# A Nanobody Against the EthD Protein: Mutations Across the Interface

Target, EthD protein from Hyphomicrobiales: MIVRMAFFRGTIHPGHEQAFEAFVLERLKPMWLRFPGLRDLSIQFERARDDGAPPIPLVLSMRFDDWGALQHALADPIRMESRAVTAELLTLFDGKVEHHVFEA

Starting binder, a nanobody numbered sequentially from its first residue: QVQLVESGGGLVQAGGSLRLSCAASGSIGRIDLQGWYRQAPGKERELVAAIDSGGILTYADSVKGRFTISRDNAKNTVYLQMNSLKPEDTAVYYCNFAILRRIPGVYHFEVYWGKGTPVTVSS

Structure prediction before any mutation:
């Protein structure tokens, strides 16, 4: 089992929190659900963090059966299409998108 | 568990039509996205068509104007009407459903895939 996580580390522009979350659910979620071989998608919006922890307003997780399935999905055109739409979202956000892959 | 069963595949001459069905059974949550994919011999699985919960449609360029995705929400069924079939449409066709599971504070989607139904278009 392979899980690829994206961490949006930074700050949503003040006053744009609802617009940011709506964009994710209305524009990006349908694209993420089209990744071939996807088994699960989780989308989580941060509501709290420990003092001193860097803000992470959004975390998403994608689960695949194995490394081959993940590589197949990342080679699909939908990945680059979703990155282009993510660039629009990032106009409401000061920070970085960091990807990590976990194996269970 | 959700189980997906495709039907309607088979052998058809070029220019002909087929209608694929994919029915979901079992403990269905809220359907968020339904899609059809195909995989030809020696090729990667590719999106053919998708319909989201709001009724927004997506089609691969190669099938626009020839294929139509539709659904019957009462039957938890998605359809693919395939017209003007060409030999290059020959593939195994797979459906999928993305199911929203309600978890407070988490948007969790489970994705189920059918076993596939073969379509052969002869010249």
């Amino acid at each position: 089992m392979i899980v690829r996580m994206a961490f949006f580390r930074g700050t949503i522009h003040p006053g744009h929190e609802q617009a940011f979350e709506a964009f994710v659910l209305e524009r990006l979620k349908p694209m993420w659900l089209r990744f071939p071989g996807l088994r699960d998608l989780s989308i989580q919006f941060e509501r709290a963090r420990d003092d001193g922890a860097p803000p992470i307003p959004l975390v998403l997780s994608m689960r695949f059966d194995d490394w081959g399935a993940l590589q197949h999905a990342l080679a699909d055109p939908i990945r680059m299409e979703s990155r282009a739409v993510t660039a629009e979202l990032l106009t409401l956000f000061d920070g970085k998108v960091e990807h990590h892959v976990f194996e269970a | 568990q959700v189980q997906l069963v495709e039907s309607g595949g088979g052998l058809v001459q070029a220019g002909g039509s087929l209608r694929l069905s994919c029915a979901a059974s079992g403990s269905i949550g809220r359907i968020d996205l339904q899609g059809w994919y195909r995989q030809a011999p020696g090729k990667e699985r590719e999106l053919v068509a998708a319909i989201d919960s709001g009724g927004i449609l997506t089609y691969a360029d190669s099938v626009k104007g020839r294929f139509t995705i539709s659904r019957d929400n009462a039957k938890n069924t998605v359809y693919l009407q395939m017209n003007s079939l060409k030999p290059e449409d020959t593939a195994v066709y797979y459906c999928n459903f993305a199911i929203l599971r309600r978890i407070p504070g988490v948007y969790h989607f489970e994705v189920y895939w059918g076993k596939g139904t073969p379509v052969t278009v002869s010249s």

The structures and rankings here are computer predictions of binding, drawn from a model's view of the interface; nothing was measured.

## E to R at position 110

This mutation fell in CDR3, where the binder's E110 lay close to the target's D40, acid near acid. The mutant came out ahead of the starting design in the prediction and became the best design so far. R110 sat near the target's R63 instead, another pairing of like charges. Two contacts elsewhere disappeared: the binder's L47 with R34, and a hydrogen bond from H108 to S42. Relief of the clash with D40 probably outweighed these costs.

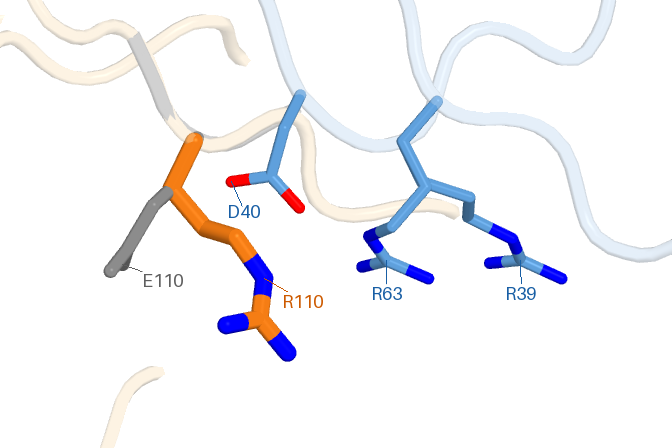
E to R at position 110, with the old side chain in gray, the new one in orange and the target's R39, D40 and R63 in blue. In every panel, a dashed line is a polar contact in that particular model; the text goes by what most predictions agree on, which may be fewer bonds.

## L to M at 33, Y to L at 107, F to D at 109

In CDR1, the binder's L33 packed on the target's own L33. In CDR3, Y107 packed on L25 and F45, and F109 on K29, L33 and L41; both also paired backbone to backbone with the target, at I43 and L41. The mutant came out far behind in the prediction, and the best design so far stood. The model could not place it with confidence, so there were no new contacts to read. A charged D among the target's leucines is a likely problem, but the three mutations were not separated.

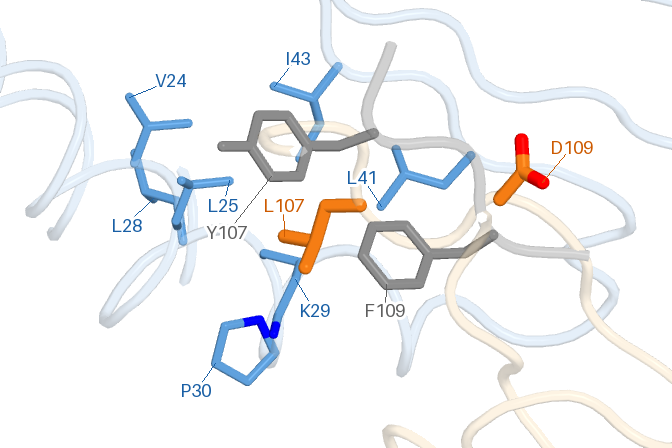
F to D at position 109 and Y to L at 107, laid onto the earlier design's pose near the target's V24, L25, L28, K29, P30, L41 and I43.

## T to L at 58, F to I at 109, R to N at 110

T58, in CDR2, made only slight contact with the target's R34. F109 packed on K29, L33 and L41, while R110 lay near R63. This mutant fell far behind in the prediction and was not carried forward. L58 now packed on R34 and N110 hydrogen-bonded to D40, but I109 no longer reached K29, and the binder's D32 lost its packing there too. The smaller, non-aromatic I may have covered K29 poorly, though the mutations came together.

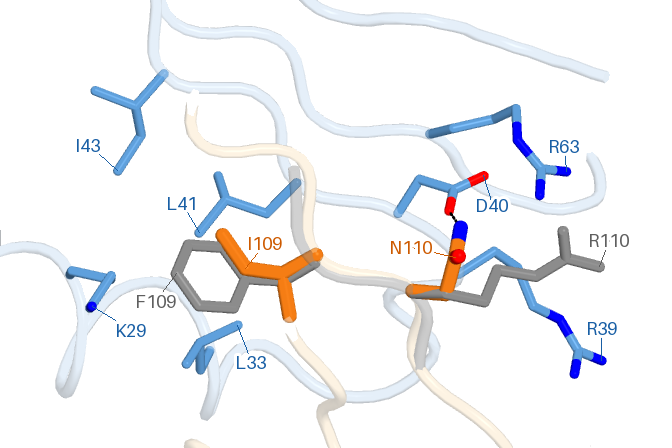
F to I at position 109 and R to N at 110, near the target's K29, L33, R39, D40, L41, I43 and R63.

## H to R at position 108

H108, in CDR3, packed on the target's D40 and hydrogen-bonded to it. The mutant came out level with the best design so far, which was kept. R108 still packed on D40, now with a salt bridge in place of the hydrogen bond. Either side chain seems able to satisfy this acid.

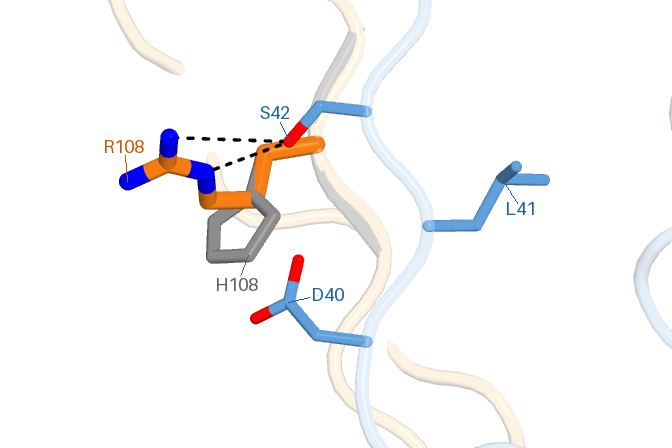
H to R at position 108, near the target's D40, L41 and S42.

## D to P at position 32

D32, in CDR1, packed on the target's K29 and formed a salt bridge with it. In the prediction the mutant came out behind, so the best design so far stayed. P32 packed on the target's L33 and left K29 without its partner. P has no charge to offer a lysine, which probably explains the loss.

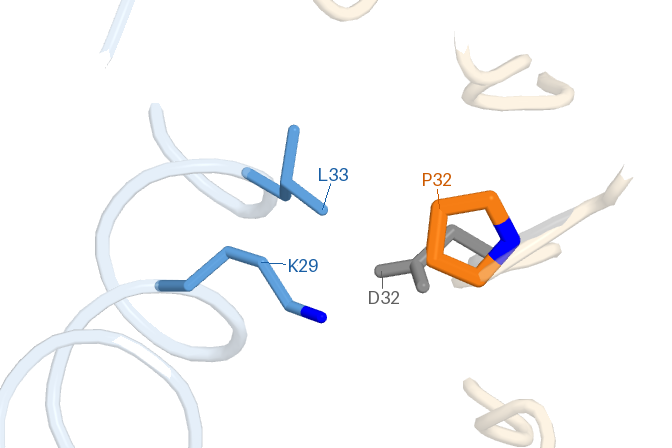
D to P at position 32, near the target's K29 and L33.

## Y to L at 107, H to R at 108, V to F at 111

Y107 packed on the target's L25 and F45, H108 engaged D40, and V111 packed on L38 and R39. Y107 and V111 also made backbone pairings, with I43 and R39. This mutant, too, came out behind, and nothing was carried forward. L107 lost F45, R108 made its salt bridge with D40, and F111 spread over L33, L38, R39 and D40. Around them, D32 and A98 lost packing, T58 gained R34, and the binder's R30 came near K29, like charge to like. Since H to R at 108 alone had been level, suspicion falls on the other two; L has no ring to set against F45.

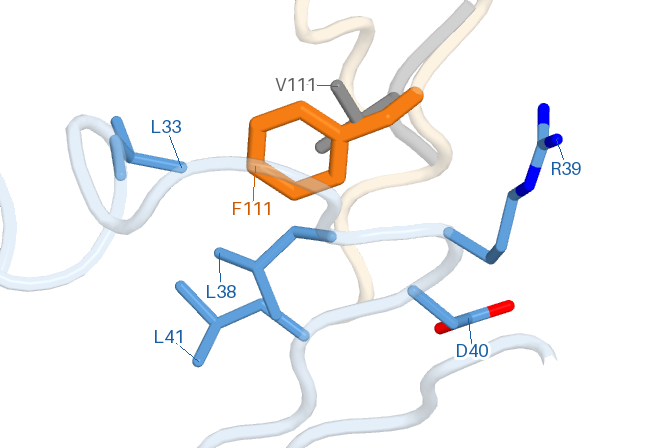
V to F at position 111, near the target's L33, L38, R39, D40 and L41.

## L to W at 33, F to I at 109

The binder's L33 packed on the target's L33, and F109 on K29, L33 and L41. The prediction put this mutant far behind the best design so far, which stood. W33 covered P30, L33 and R34, while I109 kept K29 and L41 but lost L33. L47 gained R34, yet Y37 lost its hydrogen bond to the backbone of R34, W113 its packing on G37, and D32 its packing on K29. The bulk of W may have disturbed its neighbors, though either mutation could be at fault.

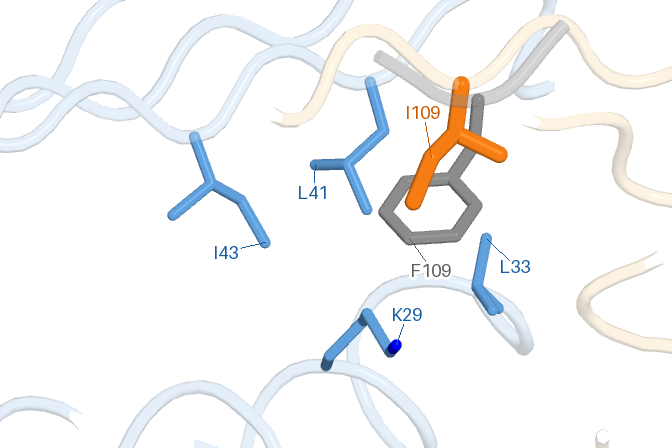
F to I at position 109, near the target's K29, L33, L41 and I43.

## D to Y at 32, V to K at 106

D32 held the target's K29 by packing and a salt bridge; V106, in CDR3, packed on Q44. The mutant came out behind in the prediction and was set aside. Y32 packed on K29 and L33 without the salt bridge, and K106 stayed on Q44. L47 gained R34 and R110 gained D40, but Y37 lost its hydrogen bond to the backbone of R34. Giving up the charge pairing at K29 is a plausible cost, not an isolated one.

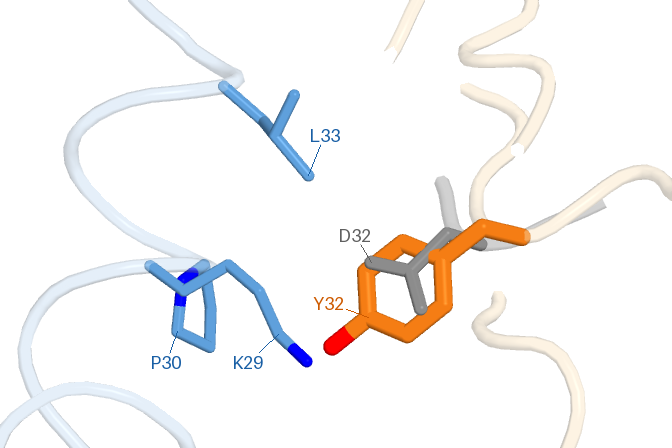
D to Y at position 32, near the target's K29, P30 and L33.

## L to M at 33, H to R at 108

The binder's L33 packed on the target's L33, and H108 packed on and hydrogen-bonded to D40. This mutant came out ahead and became the best design so far. M33 reached P30 as well as L33, and R108 again formed its salt bridge with D40. Because H to R at 108 alone had been level, the gain points to M33, or to the pair acting together; M is longer and more flexible than L.

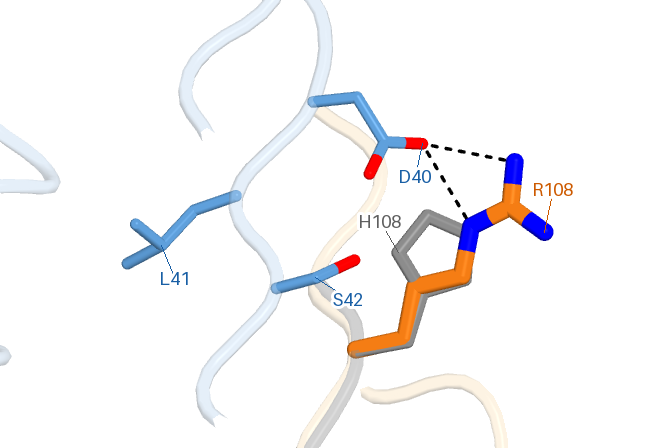
H to R at position 108, near the target's D40, L41 and S42.

## T to I at 58, V to I at 106

T58 packed on the target's R34, and V106 on Q44. The mutant finished level in the prediction, and the best design so far was retained. I58 and I106 packed on the same residues as before, which fits the lack of change.

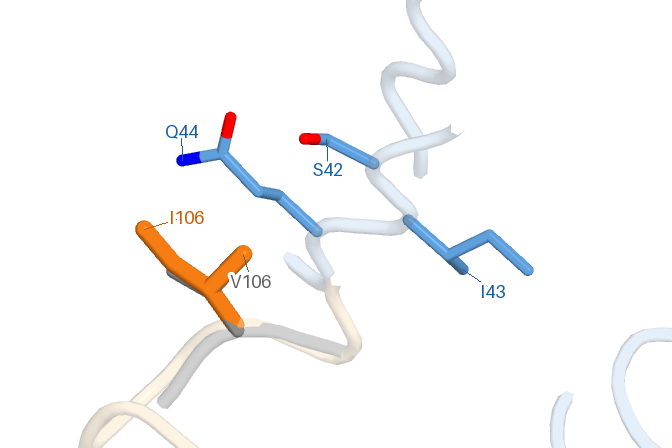
V to I at position 106, near the target's S42, I43 and Q44.

## A to P at 50, R to K at 108

A50, in CDR2, made slight contact with the target's R34, and R108 packed on D40 with a salt bridge. The mutant came out behind, leaving the best design so far in place. P50 had no lasting contact, and K108 only grazed L41 and S42. M33 gained R34 and R110 gained D40, while Y37 lost its hydrogen bond to the backbone of R34. K kept the positive charge but not the salt bridge, which may account for part of the loss.

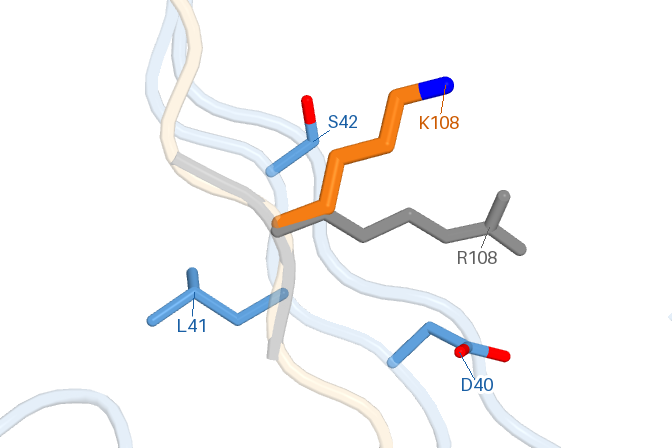
R to K at position 108, near the target's D40, L41 and S42.

## Y to R at 107, R to K at 110

Y107 packed on the target's L25 and F45 and paired with the backbone of I43; R110 lightly touched R39 and D40. In the prediction this mutant came out behind and was dropped. R107 kept L25 and the backbone pairing but lost F45, while K110 behaved much like R110. A charged, non-aromatic side chain is probably a poor partner for F45.

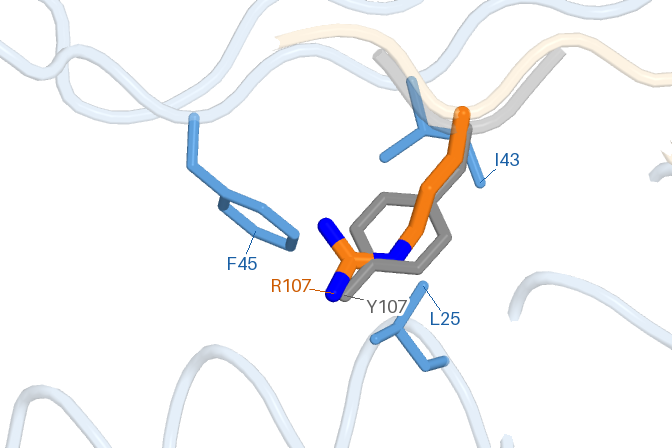
Y to R at position 107, near the target's L25, I43 and F45.

## D to Q at 32, R to Y at 108, F to Y at 109

D32 packed on and salt-bridged the target's K29, R108 did the same with D40, and F109 packed on K29, L33 and L41. The mutant came out ahead in the prediction and became the best design so far. Q32 hydrogen-bonded to K29, Y108 packed on and hydrogen-bonded to D40, and Y109 kept every contact of F109. M33 lost P30. Two salt bridges had gone, so the listed contacts do not explain the gain, and no single mutation can claim it.

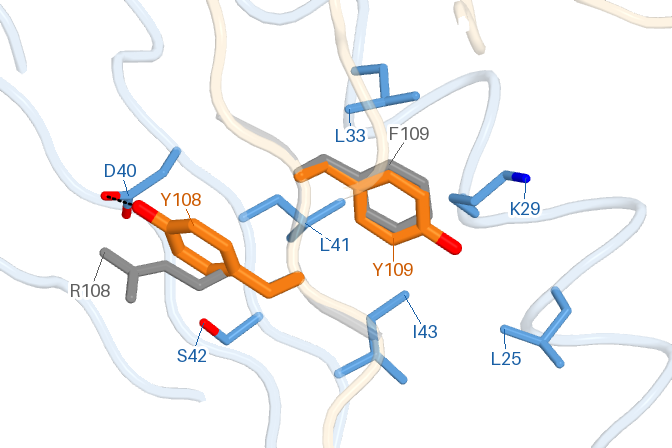
F to Y at position 109 and R to Y at 108, near the target's L25, K29, L33, D40, L41, S42 and I43.

## Y to H at 107, Y to H at 108, Y to A at 109

Y107 packed on the target's L25 and F45, Y108 engaged D40, and Y109 packed on K29, L33 and L41. This mutant came out behind, and the best design so far stood. H107 kept its contacts, H108 kept D40 and added S42, and R110 gained a salt bridge with D40. A109 kept only its backbone pairing with L41. A is probably too small to fill this site, though the mutations were not tested apart.

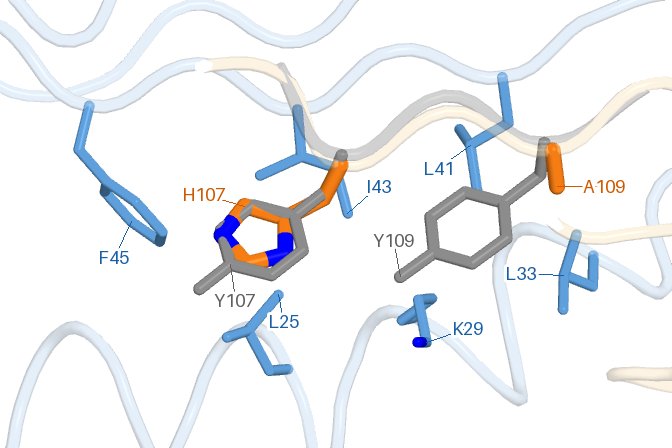
Y to H at position 107 and Y to A at 109, near the target's L25, K29, L33, L41, I43 and F45.

## A to K at 50, D to F at 52, R to P at 110

A50 packed on the target's R34, D52, also in CDR2, brushed P30, and R110 lay near R63. The mutant dropped far behind in the prediction and was not kept. K50 still packed on R34, F52 covered P30 and R34, and P110 touched R39 and D40 lightly. Y109 gained I43, but Y37 lost P36 and W113 lost G37. Placing K against R34 sets like charges together, one possible cause among three mutations.

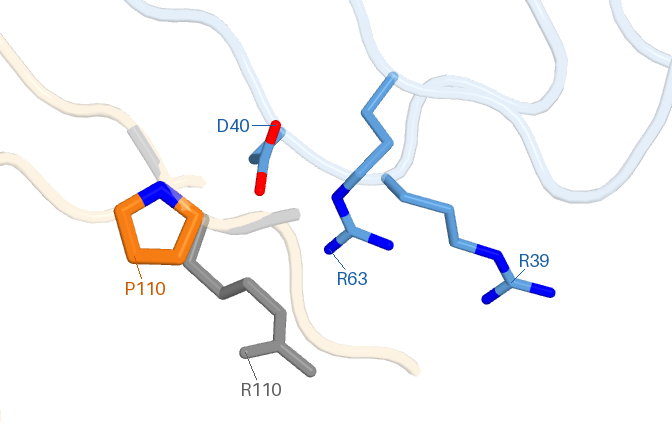
R to P at position 110, near the target's R39, D40 and R63.

## D to F at 52, V to Q at 111

D52 brushed the target's P30; V111 packed on L38 and R39 and paired with the backbone of R39. Again the mutant came out far behind, and the best design so far was unchanged. F52 packed on P30, and Q111 kept its contacts while adding a hydrogen bond to the backbone of the target's L33. L47 gained R34, but Y37 lost both R34 and P36, and W113 lost G37. The bulk of F52 may have cost these framework contacts, though Q111 could share the blame.

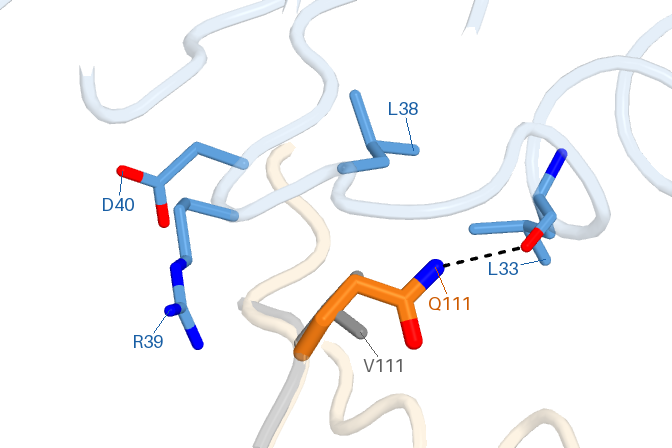
V to Q at position 111, near the target's L33, L38, R39 and D40.

## V to W at 106, V to E at 111

V106 packed on the target's Q44, and V111 on L38 and R39. The mutant came out far behind in the prediction, so it went no further. The model found no reliable placement, leaving no contacts to compare. A charged E beside L38 is one plausible fault; the much larger W is another.

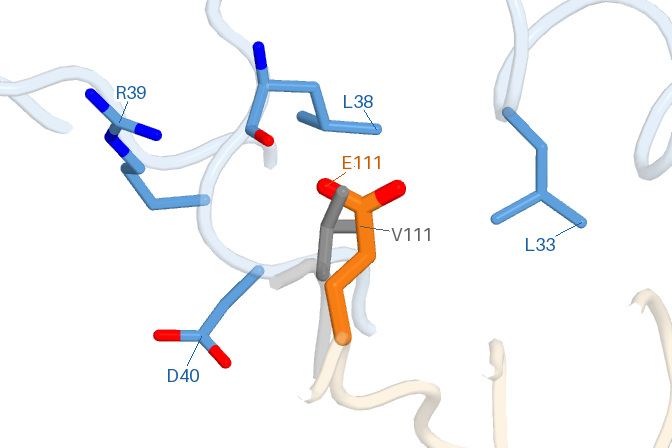
V to E at position 111, near the target's L33, L38, R39 and D40.

## Y to K at 108, Y to T at 109

Y108 packed on and hydrogen-bonded to the target's D40, and Y109 packed on K29, L33 and L41. The prediction placed the mutant far behind, and the best design so far held. K108 only skimmed L41 and S42. T109 packed on L33 alone, keeping its backbone pairing with L41, while M33 gained P30. T is probably too small to cover what Y covered, and the loss of D40 may have added to the damage.

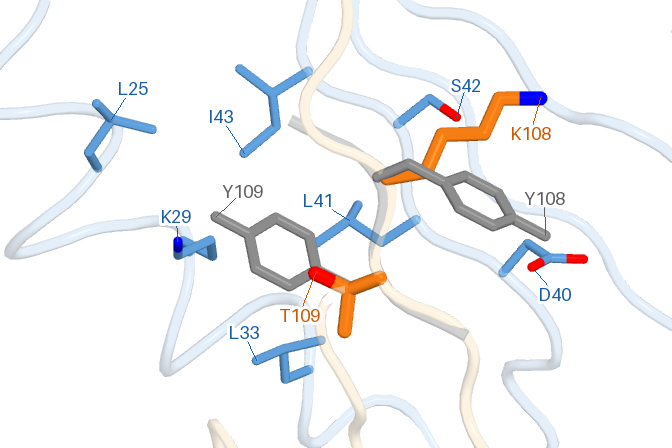
Y to T at position 109 and Y to K at 108, near the target's L25, K29, L33, D40, L41, S42 and I43.

## The best design overall

The best design was the mutant that brought in Q32, Y108 and Y109, on top of the earlier M33 and R110. It came out far ahead of the starting design in the prediction.

Best design: QVQLVESGGGLVQAGGSLRLSCAASGSIGRIQMQGWYRQAPGKERELVAAIDSGGILTYADSVKGRFTISRDNAKNTVYLQMNSLKPEDTAVYYCNFAILRRIPGVYYYRVYWGKGTPVTVSS

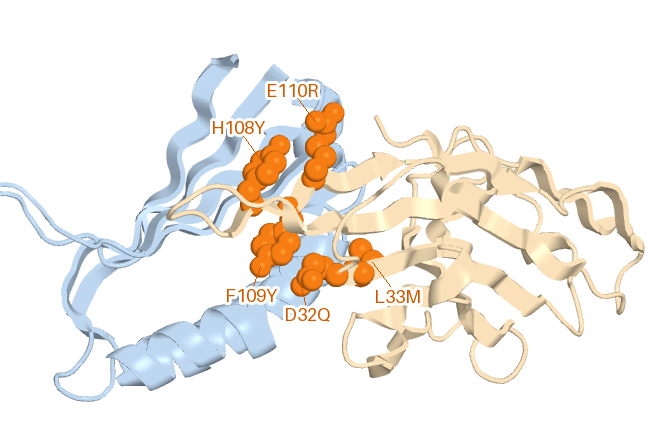
The whole complex, with the target in pale blue, the binder in pale orange and the side chains that differ from the start as orange spheres.

## What this target wants from a binder

The predictions favor a CDR3 strand that pairs with the target's backbone from R39 to I43, with a large aromatic side chain at binder position 109 over K29, L33 and L41. F and Y both served there; D, I, A and T appeared only in mutants that came out behind, though always in company. Y107 is also worth keeping, since every mutant that replaced it lost ground, and L and R gave up F45 where contacts could be read.

The target's D40 favors a partner at position 108 that can hydrogen-bond or carry a positive charge. H and R were level, Y belonged to the best design, and K twice failed to hold D40. At position 110, R in place of E gave a gain by itself, so an acid near D40 is best avoided.

In CDR1, K29 wants a polar partner at position 32: D or Q, not P. At position 33, M looks better than L, while W came only with a large loss. V111 is best left as a modest nonpolar side chain beside L38 and R39, because F, Q and E all came in mutants that fell behind. Positions 58 and 106 tolerated I together, but F at 52 went with large losses both times, a warning against bulk there, if not proof.